# Nanobody mutants against a Methanocella MarR family regulator

The target was a putative MarR family transcriptional regulator from Methanocella.

Target sequence: MAKFILVMVFLIEQRWSYYIGKDLEEDGITTKQWLMALVIANGFKHAPSIQEVADAMSTTHQNVKQIASGMERQGLMRLERDEKNKRIIRLRVTEHCFRLFKSREEGDVRAVLSMFENISDDELRALFNVIAKMEHRADELYEGAKAMRKAKEC

Starting nanobody, numbered sequentially along the chain: QVQLQESGGGLVQPGGSLRLSCAASGFNSRVYIMNWVRQAPGEGREWVSSILGVPGPTYYADSVKGRFTIARDNVKNTLYLLMDSLKSDDTAVYYCARSFYQSIYSQNGFSSWGQGTQVTVSS

In silico complex, binder last:
Amino acid sequence: MAKFILVMVFLIEQRWSYYIGKDLEEDGITTKQWLMALVIANGFKHAPSIQEVADAMSTTHQNVKQIASGMERQGLMRLERDEKNKRIIRLRVTEHCFRLFKSREEGDVRAVLSMFENISDDELRALFNVIAKMEHRADELYEGAKAMRKAKEC
Amino acid sequence: QVQLQESGGGLVQPGGSLRLSCAASGFNSRVYIMNWVRQAPGEGREWVSSILGVPGPTYYADSVKGRFTIARDNVKNTLYLLMDSLKSDDTAVYYCARSFYQSIYSQNGFSSWGQGTQVTVSS
């Protein structure tokens, strides 16, 4: 059972990513850009630094900077040097980005409803509880792997 | 047509209790985050509480933690705010709002708002 669930999770992610990515492409944005804007707009009281976003997204400073730079070229993000420490770059979602999200909302809602079609509220409830446990364990394994790699490099 | 309609407000003495309701129609609330926001006279809007799913995580502003309880009934498509130990500082117009994207830091993500219901806590 568990091995088949693992394979299905990877396949579902691939198929959903393709579906979402094609829809976002029509608005000229990638899934990664879309996700980063949501993390920044909803996860921080103040404009976060690149490193703060990298930590929140379990990724690298370089990856965040690359995605954010692409978003800035499209007017979706502003990259601003911190007033007190010019080595720090702060990330701010623009009003244009918020208007894009608002214009997309009805379609995004429809897509999510379609992804969970024929799943009852009770099944969704059970799935959420299981996924939450799996996510917590995945985070522990991820952090453990990082710690082992760091120890070997020393 | 999306409609959010609050009810249950009124005048109550300090230490009293109220239950607010928000009837939702015109959309499938299953995928939306439901929120309570309040606005005191002469103040900006203050986020109060959010519920993410059914059942799902609930979140509260520090000013109301332990006193207010958010709940939703997906069969009736209704959002509730149970308010206990009310204080004069809780006097405000209370709005329900929906969002597709969670936002406890930015109300710019809220896509629809109700008309509001007045809560007055008077000593």
């Amino acid at each position: 059972m568990a091995k088949f669930i693992l394979v299905m999770v990877f396949l579902i992610e691939q198929r959903w990513s393709y579906y979402i990515g094609k829809d976002l492409e029509e608005d000229g944005i990638t899934t990664k850009q879309w996700l980063m804007a949501l993390v920044i707009a909803n996860g921080f009281k103040h404009a976060p630094s690149i490193q703060e976003v990298a930590d929140a997204m379990s990724t690298t400073h370089q990856n965040v900077k690359q995605i954010a730079s692409g978003m800035e070229r499209q007017g979706l993000m502003r990259l601003e040097r911190d007033e007190k420490n010019k080595r720090i770059i702060r990330l701010r979602v623009t009003e244009h980005c918020f208007r894009l999200f608002k214009s997309r909302e009805e379609g995004d809602v429809r897509a999510v409803l379609s992804m969970f079609e024929n799943i009852s509220d009770d099944e969704l409830r059970a799935l959420f509880n299981v996924i939450a446990k799996m996510e917590h364990r995945a985070d522990e394994l991820y952090e453990g792997a990082k710690a082992m790699r760091k120890a070997k490099e020393c | 047509q999306v409609q959010l309609q609050e009810s249950g407000g009124g005048l109550v003495q300090p230490g009293g209790s109220l239950r607010l309701s928000c009837a939702a129609s015109g959309f499938n609330s299953r995928v939306y985050i439901m929120n309570w926001v309040r606005q005191a006279p002469g103040e900006g809007r203050e986020w109060v509480s959010s519920i993410l799913g059914v059942p799902g995580p609930t979140y509260y502003a520090d000013s109301v933690k332990g006193r207010f309880t958010i709940a939703r009934d997906n069969v009736k498509n209704t959002l509730y705010l149970l308010m206990d130990s009310l204080k004069s500082d809780d006097t405000a117009v209370y709005y329900c709002a929906r969002s597709f994207y969670q936002s406890i830091y930015s109300q710019n993500g809220f896509s629809s708002w109700g008309q509001g219901t007045q809560v007055t806590v008077s000593s």

All structures and effects on binding were computational predictions, not measurements.

## Q102→L and I104→R

In the binder's CDR3, Q102 grazed target N42, and I104 had no steady contact. The double mutant was predicted to bind better and became the incumbent. L102 packed against target F98 and F101, while R104 made no lasting contact. Covering those aromatic rings with a nonpolar side chain probably helped, although neither mutation was tested alone.

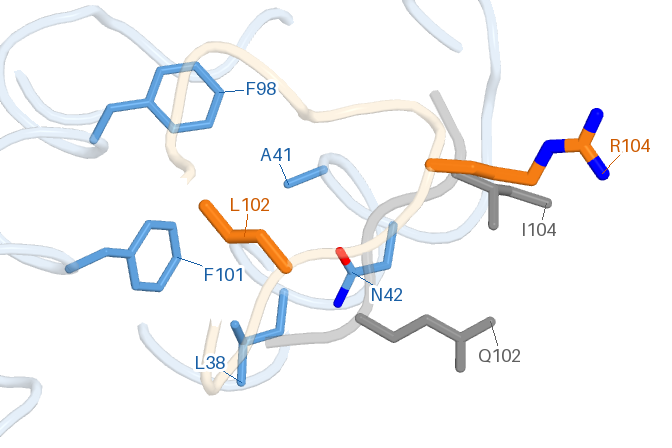
Q102→L and I104→R, with old side chains gray, new ones orange, and target residues including N42, F98 and F101 blue. In every panel, a dashed line is a polar contact in that particular model; some don't hold up in repeat predictions, and the text doesn't count them.

## V54→T and Y105→T

V54 in CDR2 brushed target D121, and Y105 in CDR3 lay against target G43, F44 and K45. Introducing both threonines was expected to lower binding, so the incumbent stayed. T54 had no steady contact, and T105 scarcely reached target F44 and K45. Threonine may have been too short to cover that loop, though position 54 could also have contributed.

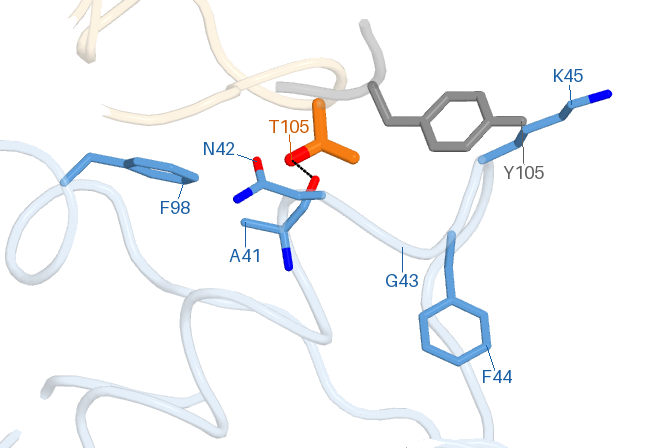
Y105→T beside target G43, F44 and K45.

## N28→D and Y101→F

N28 in CDR1 had no stable contact. Binder Y101 packed against target W34, L38 and D108, hydrogen-bonding to D108 and, through its backbone, to N42. The predicted outcome was a large loss of affinity, and both mutations were dropped. The mutant could not be placed reliably on the target. Phenylalanine lacks the hydroxyl that bonded to D108, a plausible cause that could not be separated from the new charge at 28.

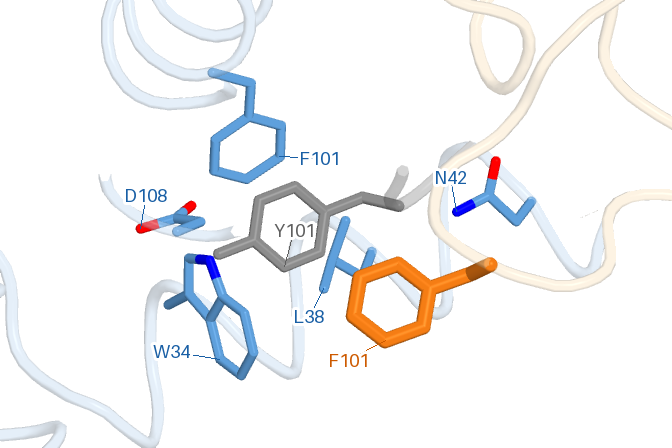
Binder Y101→F among target W34, L38 and D108.

## F100→P and L102→D

Binder F100 rested on a target helix at E105, D108, V109 and V112, and L102 covered target F98 and F101. The substitutions sharply reduced predicted affinity and were discarded. No dependable binding geometry emerged. Proline removed a broad ring and constrained the backbone, while aspartate brought charge to a nonpolar patch; either could have been responsible.

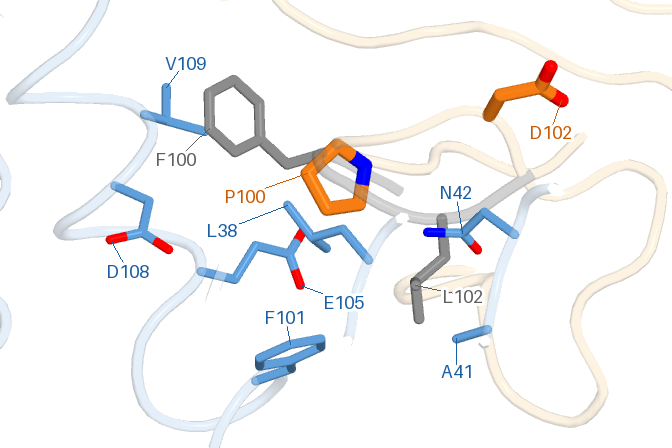
F100→P and L102→D near target F101, E105, D108 and V109.

## L102→K and Y105→H

Binder L102 touched target F98 and F101, while Y105 lay along target G43 to K45. This variant was predicted to bind far worse, leaving the incumbent in place. Its contacts were too uncertain to read. Lysine's charge may have suited the aromatic patch poorly, and histidine offered less surface than tyrosine.

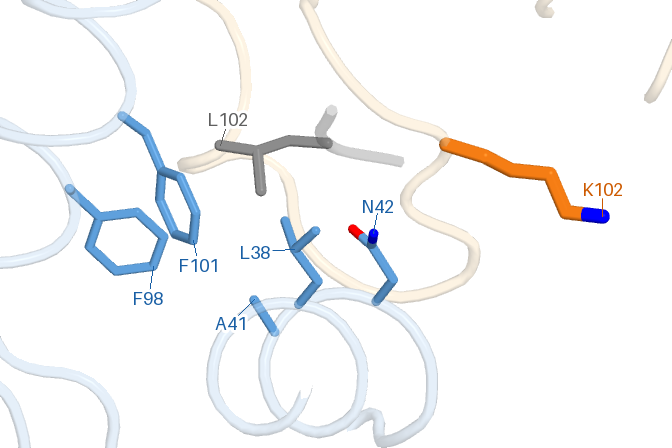
L102→K, laid onto the incumbent's pose, near target F98 and F101.

## S99→R and S106→T

In CDR3, S99 grazed target E105, while S106 touched target A41 and F98 and hydrogen-bonded to the A41 backbone. Introducing the pair was expected to lower binding greatly, and neither was kept. The modelled complex was unreliable. Both replacements were larger than serine, so crowding or a change in loop shape was possible.

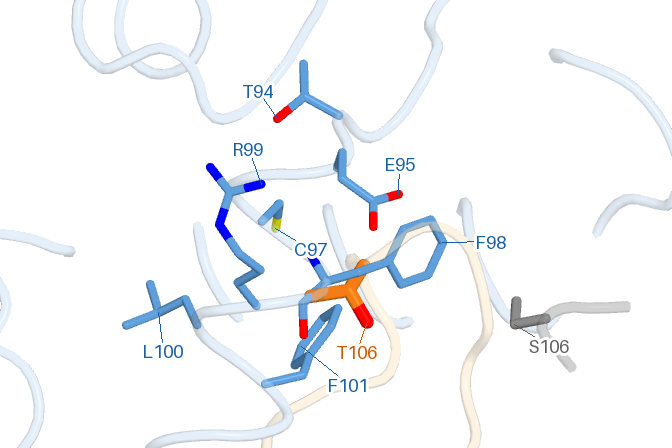
S106→T, laid onto the incumbent's pose, near target C97, F98 and F101.

## V31→I and F100→V

V31 in CDR1 lightly touched target V109 and L113, and binder F100 spanned the target helix from E105 to V112. The prediction was a steep loss of affinity, and the incumbent stood. No trustworthy placement was found. Valine probably could not cover what the ring had covered, although an effect of I31 was not excluded.

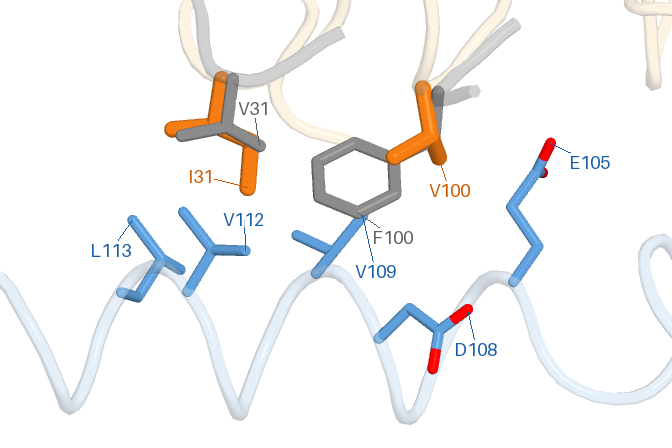
F100→V and V31→I against target E105, V109, V112 and L113.

## P57→W and Y101→M

P57 in CDR2 sat against target F128, and binder Y101 contacted target W34, L38, N42 and D108. These substitutions greatly reduced computed affinity and were set aside. The binding arrangement remained uncertain. Methionine lacked both tyrosine's ring and its hydroxyl, and tryptophan may have been too bulky at 57.

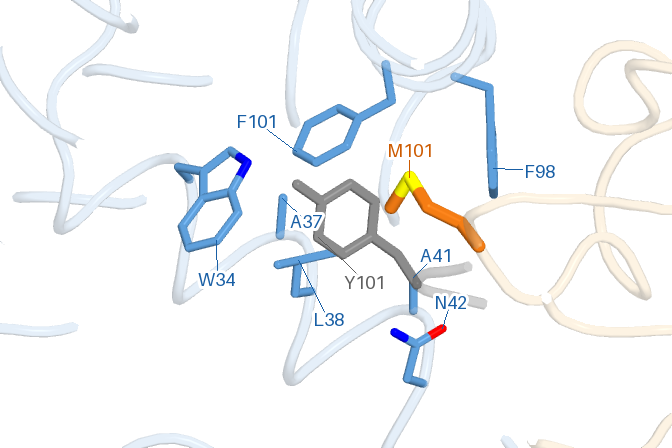
Binder Y101→M near target W34, L38 and N42.

## Y32→P and F100→D

Y32 in CDR1 leaned on target E105 and V109, both also touched by binder F100. The variant was predicted to bind much worse and was not retained. Its position on the target was unresolved. Removing both rings likely stripped packing from this helix, and aspartate may have been repelled by target E105 and D108.

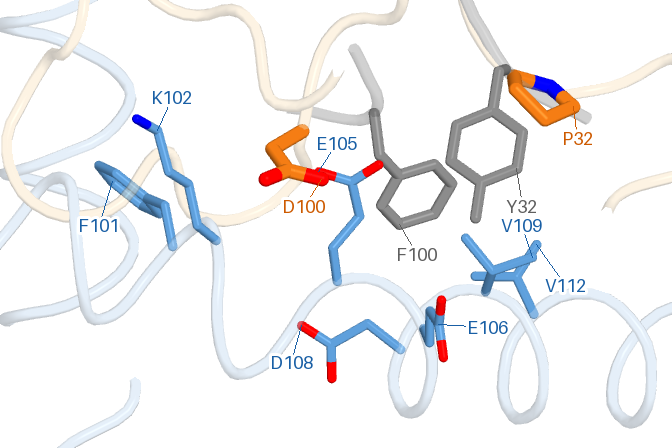
F100→D and Y32→P, laid onto the incumbent's pose, near target E105, D108 and V109.

## Y101→W and G109→W

Binder Y101 packed against target W34 and L38 and bonded to D108, while G109 in CDR3 only skimmed target F98 and K102. Introducing both tryptophans was expected to leave binding about the same, so the incumbent remained.

W101 kept the W34 and L38 contacts but lost the hydrogen bonds. W109 packed against target L38, A41, N42, F98 and F101 and bonded to N42, while binder L102 lost its hold on the two phenylalanines. Gains at 109 may have offset losses at 101 and 102.

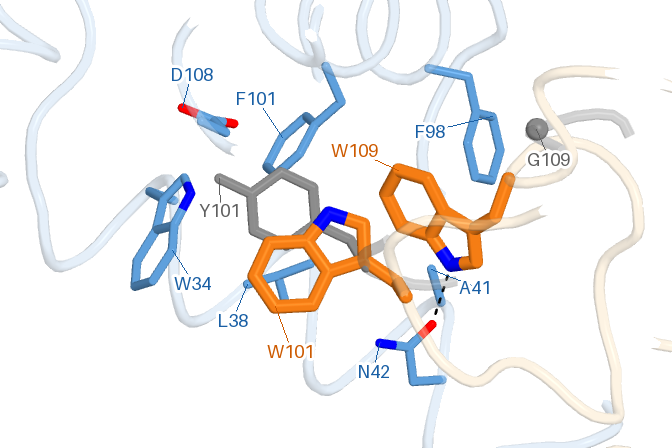
Y101→W and G109→W among target W34, L38, F98, F101 and D108.

## L102→G and G109→F

Binder L102 covered target F98 and F101, and G109 made only glancing contact with target F98 and K102. The predicted outcome was a gain of affinity, and this mutant became the incumbent.

F109 packed against target L38, A41, F98 and F101, while G102 merely brushed N42. Binder Y101 lost its contact with target W34 but gained a hydrogen bond to the backbone of target F101. The new ring apparently took over leucine's role and covered more of the patch, perhaps with glycine making room.

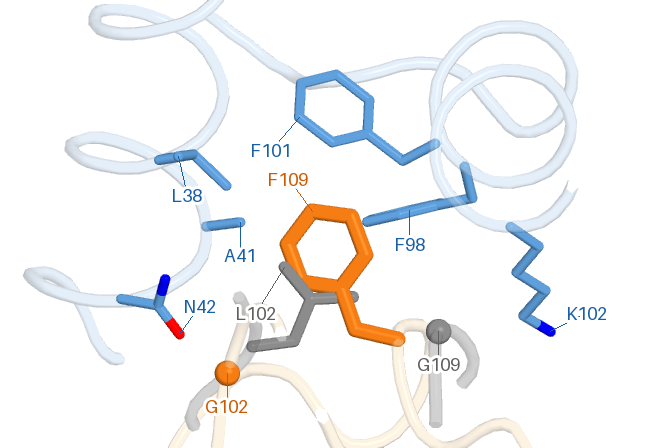
G109→F and L102→G near target L38, A41, F98 and F101.

## S29→F and P57→V

S29 in CDR1 had no steady contact, and binder P57 touched target F128. The substitutions enhanced predicted affinity, and both passed into the new incumbent. V57 still met F128, and F29 found no lasting partner. The contacts did not explain the gain.

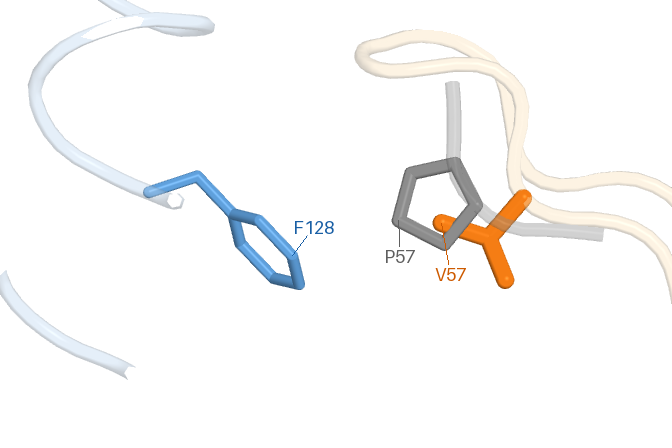
P57→V beside target F128.

## F100→Y and N108→L

Binder F100 lay on target E105, D108, V109 and V112, and N108 in CDR3 touched target F98. The variant was predicted to bind worse and was dropped. Y100 no longer packed against V112, whereas L108 kept F98 and added a backbone hydrogen bond to target K102. Binder S103 lost its backbone bond to target N42. The added hydroxyl may have shifted the ring away from nonpolar V112, but the mutations were not separated.

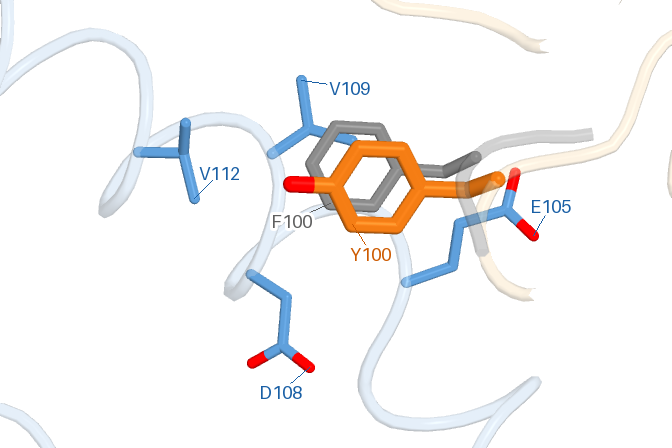
F100→Y against target E105, D108, V109 and V112.

## R30→G and S111→K

R30 in CDR1 formed a salt bridge with target D121, and S111 in CDR3 hydrogen-bonded to target E105. Introducing these mutations was expected to lower binding severely, and the incumbent was kept. No reliable complex was obtained. Glycine could not form the salt bridge, and lysine, despite complementing E105 in charge, may have been too long for serine's place.

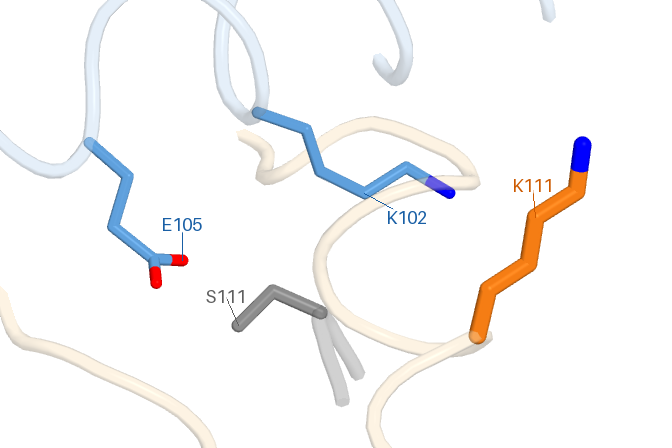
S111→K, laid onto the incumbent's pose, near target K102 and E105.

## V57→I and G102→H

Binder V57 rested on target F128, and G102 grazed target N42. The predicted outcome was a loss of affinity, so neither mutation was adopted. I57 kept the F128 contact, and H102 packed against N42. Binder Y101 gained contacts with target W34 but lost its hydrogen bonds to target N42 and F101 and its packing on E105. Histidine may have nudged the neighbouring tyrosine aside, though isoleucine's share was unknown.

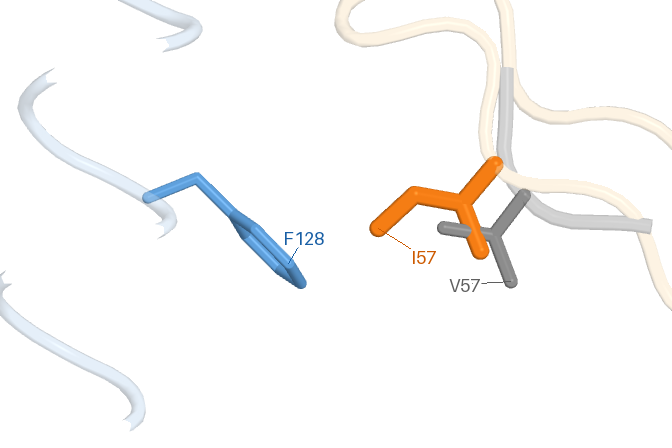
V57→I beside target F128.

## The design with S29→F, P57→V, Q102→G, I104→R and G109→F

The best design overall was the incumbent established by S29→F and P57→V. It was predicted to bind far better than the start, with moderate confidence in the modelled interface.

Final sequence: QVQLQESGGGLVQPGGSLRLSCAASGFNFRVYIMNWVRQAPGEGREWVSSILGVPGVTYYADSVKGRFTIARDNVKNTLYLLMDSLKSDDTAVYYCARSFYGSRYSQNFFSSWGQGTQVTVSS

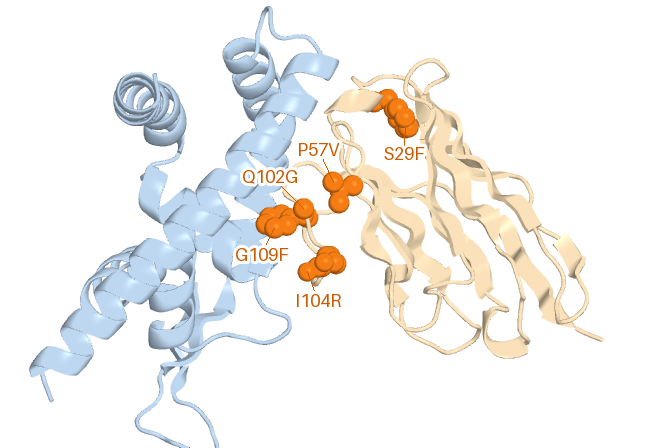
The final complex, with the target pale blue, the binder pale orange, and side chains that differ from the start as orange spheres.

## What the predictions favored

The predictions favored an aromatic CDR3: phenylalanine at 100 against target V109 and V112, tyrosine at 101 bonding to target D108, and tyrosine at 105 along target G43 to K45. They also favored nonpolar cover for target F98 and F101, supplied by leucine at 102 or, better, by phenylalanine at 109 paired with glycine at 102.

Around this core, the best design met target D121 with binder R30, and target E105 with binder Y32, R98 and S111. Small nonpolar side chains at binder 54, 55 and 57 covered the target helix from D121 to F128.

The predictions disfavored mutants that removed the ring at binder 100 or the hydroxyl at 101, unless, as with W101 beside W109, other contacts appeared to compensate. They also disfavored those with tyrosine at 100, charge or histidine at 102, a smaller residue at 105, larger residues at 99 and 106, or replacements for R30 and S111. Because every mutation came paired with another, these preferences for individual positions remained inferences.